# Substitutions in a nanobody designed against a DUF2383 protein

The target was a DUF2383 domain-containing protein from Burkholderiaceae.

Target sequence: MTNAQGQIVGTLNHLIEVGKDGELSCTTGAREVHNPEIRAILTGTAESCRASVMELQALVTSLGAEPRDRGSMGGTLHRGWMEVLHVIAPHNDDAVLQLCERDEETAKREYQSALTRDMPPEIRAVVQRQYEGIQWHHDRIHAMRGMQIH

Starting nanobody, numbered sequentially rather than by an antibody scheme: QVQLQESGGGLVQAGGSLRLSCTTSGFTNGFYTNSWFRQAPGEEREFVGEITVVLGTTRYADSVKGRFTISRDNAKNTFYLQMNSLKTEDTAVYYCARRHGVITPGGVTVVIGPWGQGTQVTVSS

Folding the sequences together gives this model.
Amino acid sequence: MTNAQGQIVGTLNHLIEVGKDGELSCTTGAREVHNPEIRAILTGTAESCRASVMELQALVTSLGAEPRDRGSMGGTLHRGWMEVLHVIAPHNDDAVLQLCERDEETAKREYQSALTRDMPPEIRAVVQRQYEGIQWHHDRIHAMRGMQIH
Amino acid sequence: QVQLQESGGGLVQAGGSLRLSCTTSGFTNGFYTNSWFRQAPGEEREFVGEITVVLGTTRYADSVKGRFTISRDNAKNTFYLQMNSLKTEDTAVYYCARRHGVITPGGVTVVIGPWGQGTQVTVSS
């Protein structure tokens, strides 16, 4: 594996890690919220994360490398997130949305960081499109939170 | 569908050289690796080498490293196997194939195919 190929694979595997974290958070949040509109938004976000992860895994596999199949050390933080959710989610859908929004902000930053790096245009197009999907889902969660404050 | 066709096989003296071509036709979606395999009579197909389409990186089986080179011409949808310093043990039917990751309900898996029809290379002493 060349140095350039290794750097690209590493970047893609980091985005896979981030996407697995987002998928878990939104899946867990969707199960716990009471408002069906919020559940639908979080379910859609989780499905988008899963689809993006599988796309990146196929790309890494097609590059002849091993794709990451698990979330990050932040999974430890999400274990704590899940424990807090057990306590607050019965009473506060907005708190669940806030946690999911924070995970989407993290994904947004990591995709922005990846896009500052050199990569083949074909790979950049995939990452750019997935970044735009993250922005779209983030905006949905943010808008829904605005409705919950009242 | 993707189709692959090999050409350029033939009879060559030991120590000689031969260049094989693999032409790809049909739709090629996503990311993949172009691979060469070979099969001697009574044996299983063995990996020879490959080139990634996007990155242009190559790898080779130890038995051919330093003697064989893979290259590509994207404008012609063709990739090549340049075989130098040929030995009698290089005698085989040579196949080209595509290697790629495929999304399945169970996750991502490696798929090798479709395969070309094969081209015979015979190295005489």
């Amino acid at each position: 594996m060349t140095n350039a190929q290794g750097q690209i694979v590493g970047t893609l595997n980091h985005l896979i890690e981030v996407g697995k974290d987002g998928e878990l958070s939104c899946t867990t949040g969707a199960r716990e919220v009471h408002n069906p509109e919020i559940r639908a938004i979080l379910t859609g976000t989780a499905e988008s994360c899963r689809a993006s992860v599988m796309e990146l895994q196929a790309l890494v596999t097609s590059l002849g490398a091993e794709p990451r199949d698990r979330g990050s050390m932040g999974g430890t933080l999400h274990r704590g997130w899940m424990e807090v959710l057990h306590v607050i989610a019965p009473h506060n859908d907005d708190a669940v949305l806030q946690l999911c929004e924070r995970d989407e902000e993290t994904a947004k930053r990591e995709y922005q960081s990846a896009l500052t790096r050199d990569m083949p245009p074909e790979i950049r197009a995939v990452v750019q499109r997935q970044y735009e999907g993250i922005q779209w889902h983030h905006d949905r969660i943010h808008a829904m939170r605005g409705m919950q404050i009242h | 569908q993707v189709q692959l066709q090999e050409s350029g096989g033939g009879l060559v003296q030991a120590g000689g050289s031969l260049r094989l071509s693999c032409t790809t036709s049909g739709f090629t979606n996503g990311f993949y690796t172009n691979s060469w395999f070979r099969q001697a009579p009574g044996e299983e197909r063995e990996f020879v080498g490959e080139i990634t389409v996007v990155l242009g990186t190559t790898r080779y089986a130890d038995s051919v490293k330093g003697r064989f080179t893979i290259s590509r011409d994207n404008a012609k949808n063709t990739f090549y196997l340049q075989m130098n310093s040929l030995k009698t043990e290089d005698t085989a039917v040579y196949y080209c194939a595509r290697r790629h990751g495929v999304i399945t309900p169970g996750g991502v898996t490696v798929v090798i195919g479709p395969w070309g029809q094969g081209t015979q290379v015979t190295v005489s002493s």

All structures and binding effects described here were predicted, not measured, and may be mistaken.

## Trial 1: Phe31Trp

The substitution Phe31Trp, in the nanobody's first binding loop (CDR1), sent computed binding sharply down. Phe31 had nestled among Leu59, Glu122, Ile123 and Val126 on the target's helices, with a backbone hydrogen bond to target Ser62. With tryptophan there, the nanobody could not be placed reliably on the target. This largely nonpolar pocket probably suited a phenyl ring but lacked room for the wider indole. The starting sequence remained the working design.

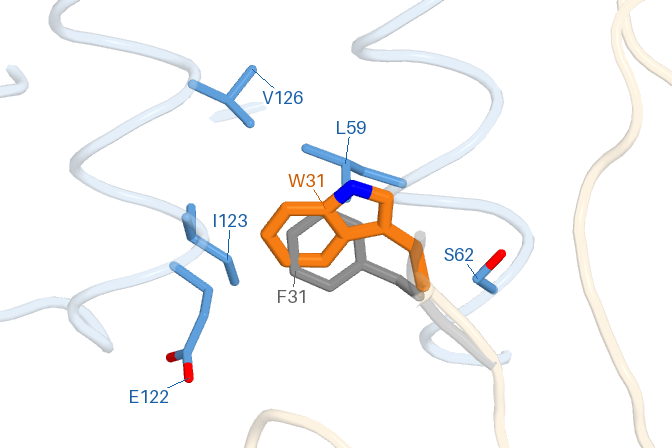
Phe31Trp, with the old side chain in gray, the new one in orange, and target residues Leu59, Ser62, Glu122, Ile123 and Val126 in blue. The close-ups each come from a single predicted structure, whose polar contacts are dashed; the text follows the consensus of the predictions, so the two can differ.

## Trial 2: Ile103Leu

Ile103Leu, in CDR3, was predicted to be very harmful and was not kept. Ile103 had rested against Met54 and Ala58, a turn apart on a target helix, whereas the leucine variant had no dependable binding arrangement. The two side chains are equal in size and similarly hydrophobic, but isoleucine branches at the beta carbon, next to the backbone, and leucine one carbon farther out. The loss therefore suggested a need for a particular shape, either to fit the helix or to support the loop.

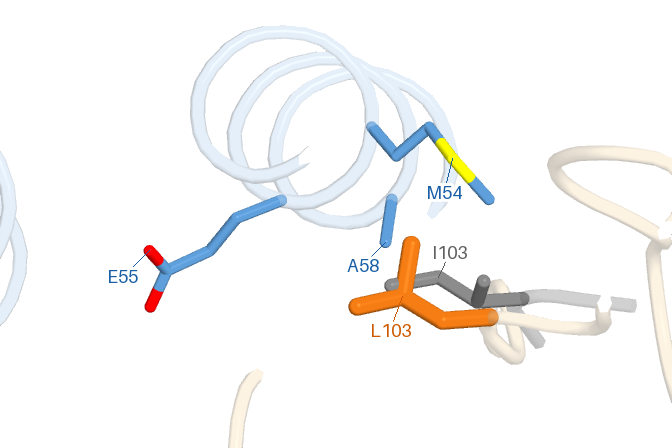
Ile103Leu beside target residues Met54, Glu55 and Ala58.

## Trial 3: Thr33Ile and Val110Ser

When Thr33Ile in CDR1 was combined with Val110Ser in CDR3, computed binding went up by a large margin. Thr33 had formed a hydrogen bond to the backbone of target Ser62, and Ile33 packed against that residue instead. Val110 had leaned on target Thr61, which the smaller Ser110 only grazed.

Isoleucine keeps threonine's branched shape while replacing its hydroxyl with a larger nonpolar group. Close packing may have been worth more here than the hydrogen bond, since a hydroxyl must give up water to bind. Serine may also have suited a partly exposed position better than valine. Neither substitution was tested alone, so the credit belonged to the pair, and both entered the working design.

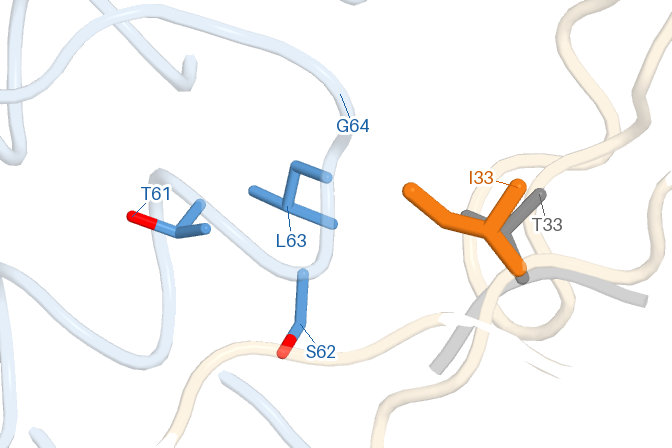
Thr33Ile with target residues Thr61, Ser62, Leu63 and Gly64.

## Trial 4: Asn34Met

The CDR1 substitution Asn34Met was predicted to be helpful and was carried forward. Neither asparagine nor methionine made a steady contact with the target, and elsewhere the nanobody's Thr57 lost its packing against target Gln5. The contacts thus did not explain the gain. One possibility was that methionine packed better within the nanobody and steadied the loop carrying Phe31 and Ile33.

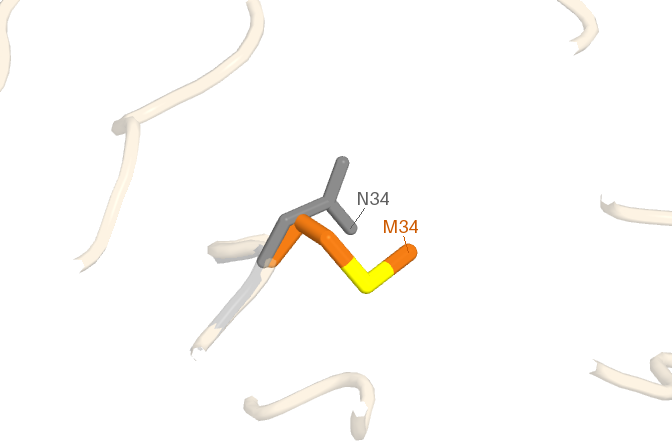
Asn34Met, with no target residue near enough to be drawn.

## Trial 5: Gly30Leu and Leu55Lys

Gly30Leu in CDR1 and Leu55Lys in CDR2 together brought computed binding far down. Gly30 had made a backbone hydrogen bond to target Glu122, while Leu55 had lain against target Gln5, Leu63 and Pro120. No trustworthy model of the new complex emerged.

Lysine would have brought a charge into a mostly nonpolar patch, where shedding its water would be costly. Leucine at position 30 might also have restricted the backbone or sat poorly beside the target's glutamate. Either or both could have caused the loss, and the working design took neither.

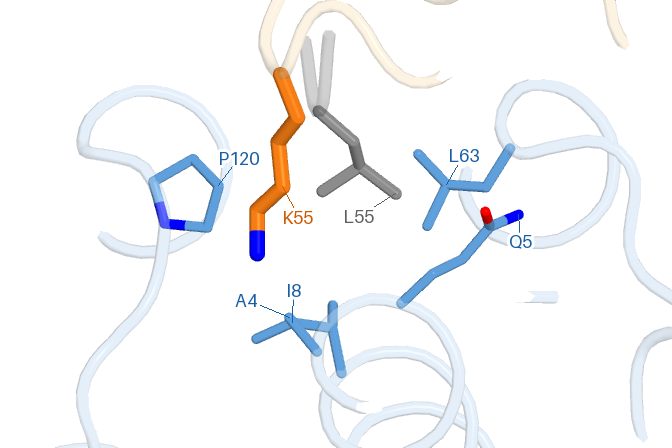
Leu55Lys, with the variant laid onto the earlier design's pose, near target Ala4, Gln5, Ile8, Leu63 and Pro120.

## Trial 6: Thr57Tyr

Thr57Tyr, in CDR2, left computed binding about level. Thr57 had touched target Thr2 and formed a hydrogen bond to target Gln5. Tyrosine spread across the target's Met1, Thr2 and Gln5 and made a hydrogen bond to the backbone of Met1. These contacts lay at the very beginning of the target chain, and chain ends are often mobile, which may be why covering more surface brought no clear benefit. The working design kept threonine.

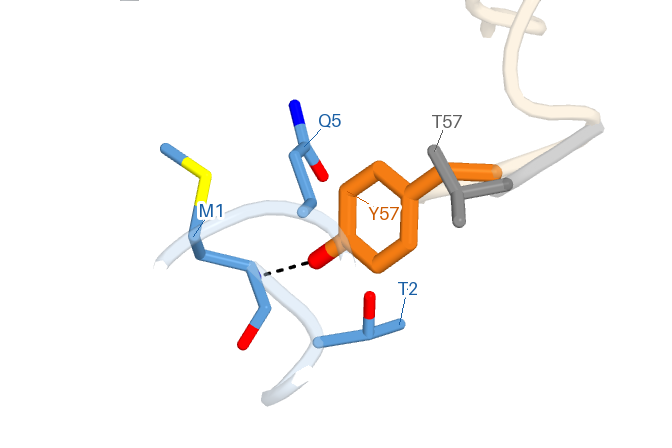
Thr57Tyr next to Met1, Thr2 and Gln5 of the target.

## Trial 7: Ile33Asn and Val108Trp

Pairing Ile33Asn in CDR1 with Val108Trp in CDR3 was predicted to be severely harmful. In the working design, Ile33 packed against target Ser62, and Val108 sat on the helical surface formed by target Met54, Gln57 and Ala58. The variant's placement was too uncertain for new contacts to be assigned. Asparagine may have sacrificed useful nonpolar packing, and tryptophan may have been too bulky to lie against the helix, but their effects could not be separated. Both were dropped.

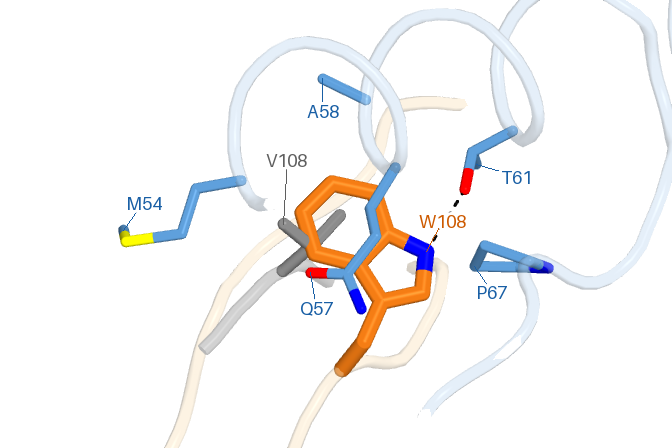
Val108Trp with target residues Met54, Gln57, Ala58, Thr61 and Pro67.

## Trial 8: Val108Leu

With Val108Leu alone, computed binding went down steeply. Valine's fit against target Met54, Gln57 and Ala58 gave way to a complex that could not be modelled with confidence. Leucine adds just one carbon, but it also moves the branch point away from the backbone. As at position 103, beta branching may have mattered, perhaps because it favors an extended backbone and holds nonpolar bulk close to the loop. Val108 stayed in the working design.

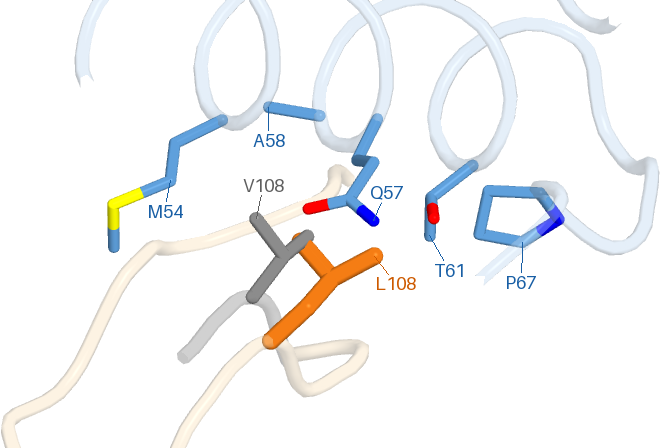
Val108Leu facing the target's Met54, Gln57, Ala58, Thr61 and Pro67.

## Trial 9: Ile33Asp and Ile103Trp

This trial combined Ile33Asp in CDR1 with Ile103Trp in CDR3, and the pair was predicted to do great harm. The isoleucines had packed against target Ser62 and Met54, respectively, and their replacements left no reliable picture of binding. Aspartate risked burying a negative charge, while tryptophan put a large, flat ring where even leucine had been poorly tolerated. Both explanations were plausible, though neither was isolated. The working design retained both isoleucines.

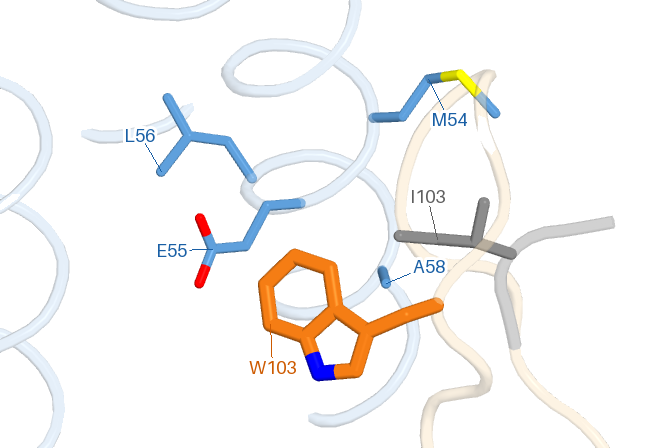
Ile103Trp, with the variant superimposed on the earlier design's pose, beside target Met54, Glu55, Leu56 and Ala58.

## Trial 10: Leu55Phe and Val108Ile

Leu55Phe in CDR2 and Val108Ile in CDR3 were together predicted to be harmless, though of no clear help. Phe55 kept leucine's contacts with target Gln5, Leu63 and Pro120 and also reached Ile8. Ile108 kept those with target Met54, Gln57 and Ala58 and added Thr61. The nanobody's Thr57 also regained its packing against target Gln5.

Both substitutions preserved nonpolar character, and isoleucine shares valine's beta branch. The contrast with Val108Leu fitted the idea that shape mattered at position 108, although a gain at one site could have masked a loss at the other. The pair was not carried forward.

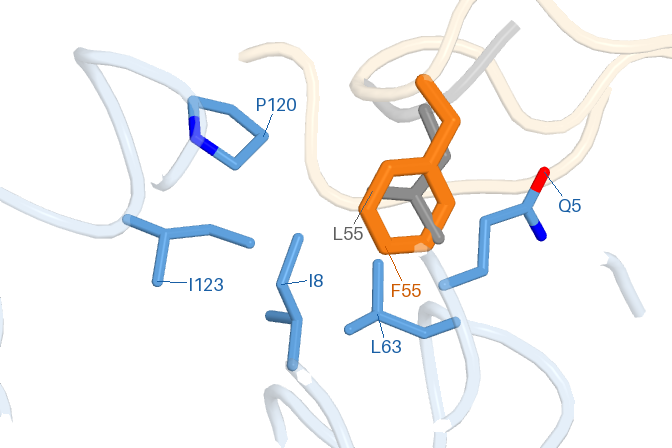
Leu55Phe among target residues Gln5, Ile8, Leu63, Pro120 and Ile123.

## Trial 11: Gly30Asn

The single substitution Gly30Asn, in CDR1, made computed binding go up. Glycine had offered target Glu122 only a backbone hydrogen bond, whereas asparagine both hydrogen-bonded to it and packed against it. An amide is a good donor for a carboxylate, and asparagine also tolerates some backbone conformations otherwise typical of glycine. Either property could have contributed, and the leucine tried here earlier offered neither. Asn30 joined the working design.

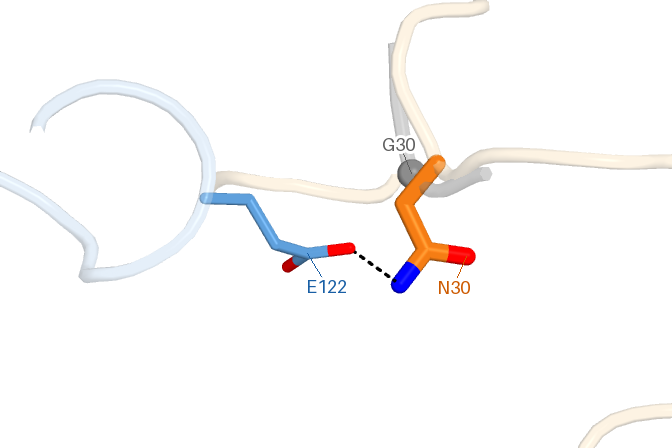
Gly30Asn alongside target Glu122.

## Trial 12: Thr57Glu

After Thr57Glu in CDR2, computed binding stayed much as it had been. By this stage Thr57 touched only Thr2 of the target. Glutamate preserved that contact and added a hydrogen bond to the same residue. Near an exposed chain end, such a bond probably did little more than replace bonds to water. The substitution was not adopted.

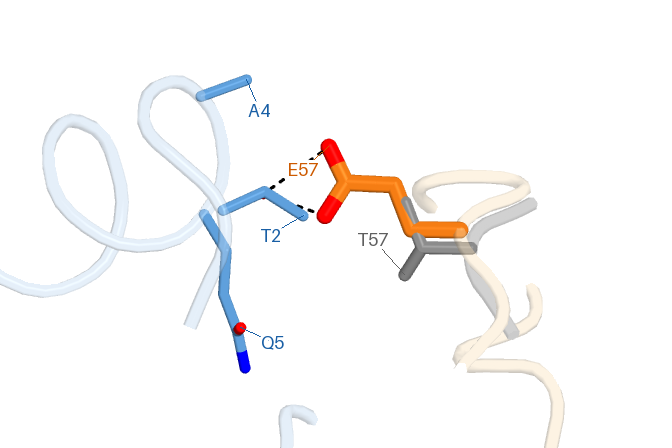
Thr57Glu near target residues Thr2, Ala4 and Gln5.

## Trial 13: Thr57Gln

Thr57Gln was predicted to be neither helpful nor harmful. Glutamine lay against target Thr2 just as threonine had. An aromatic, an acidic and a neutral amide side chain had now all made little difference, which suggested that position 57 was a permissive site on the rim of the interface. The working design again kept Thr57.

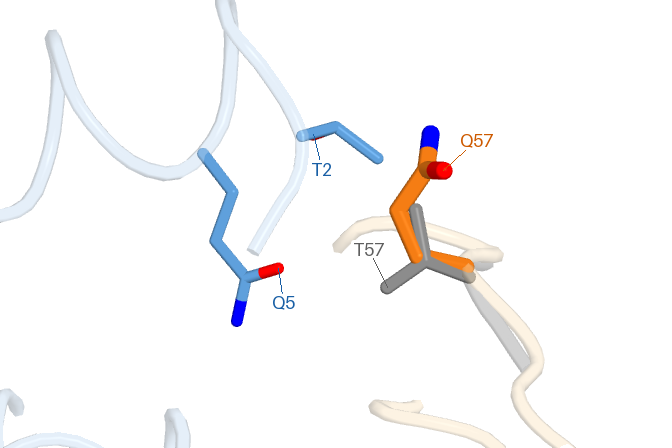
Thr57Gln with the target's Thr2 and Gln5.

## Trial 14: Ser110Phe

Ser110Phe, in CDR3, took computed binding down. Serine had scarcely reached target Thr61, while phenylalanine packed against it, so a fuller contact accompanied a poorer result. A lone threonine offers little nonpolar surface, and the ring may have remained partly exposed or disturbed the loop. This was consistent with a small polar residue suiting the position, without proving that serine had driven the gain in trial 3. Ser110 was retained.

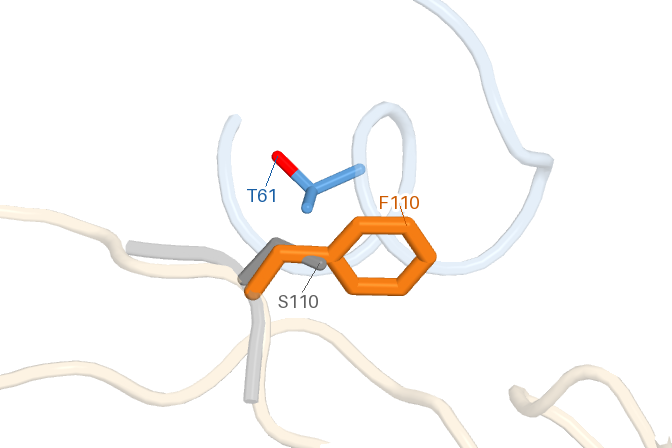
Ser110Phe beside target Thr61.

## Trial 15: Thr109Lys

The CDR3 substitution Thr109Lys was predicted to be harmless, with binding essentially unchanged. Both threonine and lysine merely brushed target Thr61. The new charge could probably stay in water, in contrast to a lysine in the nonpolar surroundings of position 55. Threonine remained in the working design.

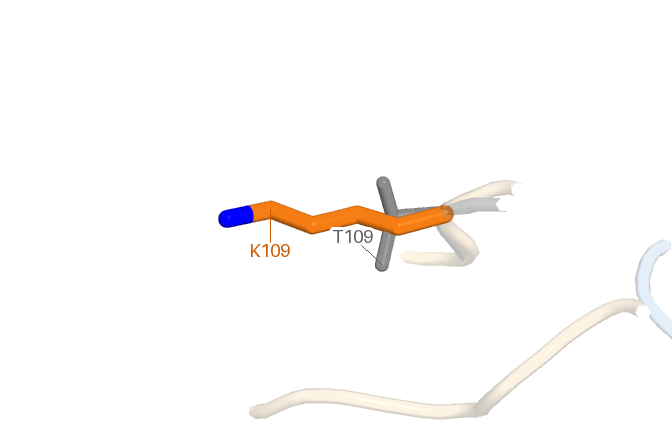
Thr109Lys, with no target residue within drawing distance.

## Trial 16: Tyr32Phe

With Tyr32Phe in CDR1, computed binding held roughly steady. Either ring made only glancing contact with target Ser62. Although it lay between Phe31 and Ile33, both of which packed against the target, Tyr32 appeared to gain little from its hydroxyl. The need for the ring itself went untested, and the substitution was not kept.

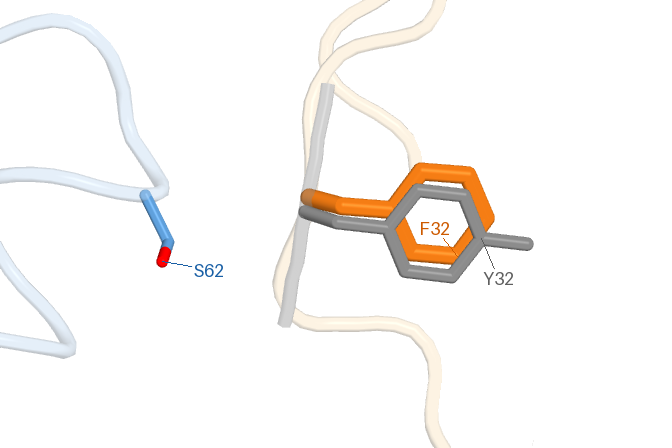
Tyr32Phe near target Ser62.

## The final design

The best design overall was the working design reached in trial 11. It carried Gly30Asn, Thr33Ile, Asn34Met and Val110Ser, its computed binding was far above that of the starting nanobody, and its interface was predicted with confidence.

Final sequence: QVQLQESGGGLVQAGGSLRLSCTTSGFTNNFYIMSWFRQAPGEEREFVGEITVVLGTTRYADSVKGRFTISRDNAKNTFYLQMNSLKTEDTAVYYCARRHGVITPGGVTSVIGPWGQGTQVTVSS

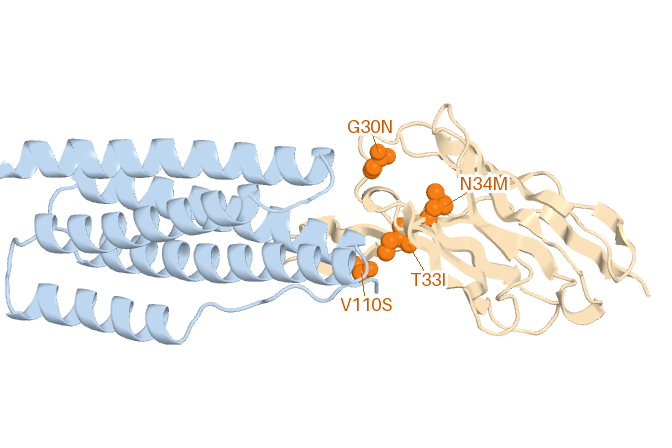
The whole final complex, with the target in pale blue, the nanobody in pale orange, and side chains that differ from the start as orange spheres.

## What the target wanted from a binder

The predictions favored closely fitting nonpolar side chains against the target's helices. In CDR1, this meant Phe31 in the pocket of target Leu59, Glu122, Ile123 and Val126, together with Ile33 against target Ser62, which also took backbone hydrogen bonds from the nanobody's Phe31 and Gly101. Asn30 supplied a polar partner for target Glu122, and Met34 was favored despite having no steady contact. In CDR2, nonpolar Leu55 covered target Leu63 and Pro120, alongside Thr52 and Val54, whose contacts were never tested by substitution. In CDR3, the predictions favored beta-branched residues at positions 103 and 108, near target Met54, and a small serine at 110.

The clearest changes to avoid were tryptophan at 31, leucine at 103 or 108 and, less severely, phenylalanine at 110. Leucine at 30, asparagine or aspartate at 33, lysine at 55 and tryptophan at 103 or 108 were also suspect, although each was tested only in a pair. Positions 32, 57 and 109 tolerated the substitutions tried without benefiting from them. Throughout, computed binding appeared to depend more on the shape and chemistry of a few central side chains than on adding contacts around the edge.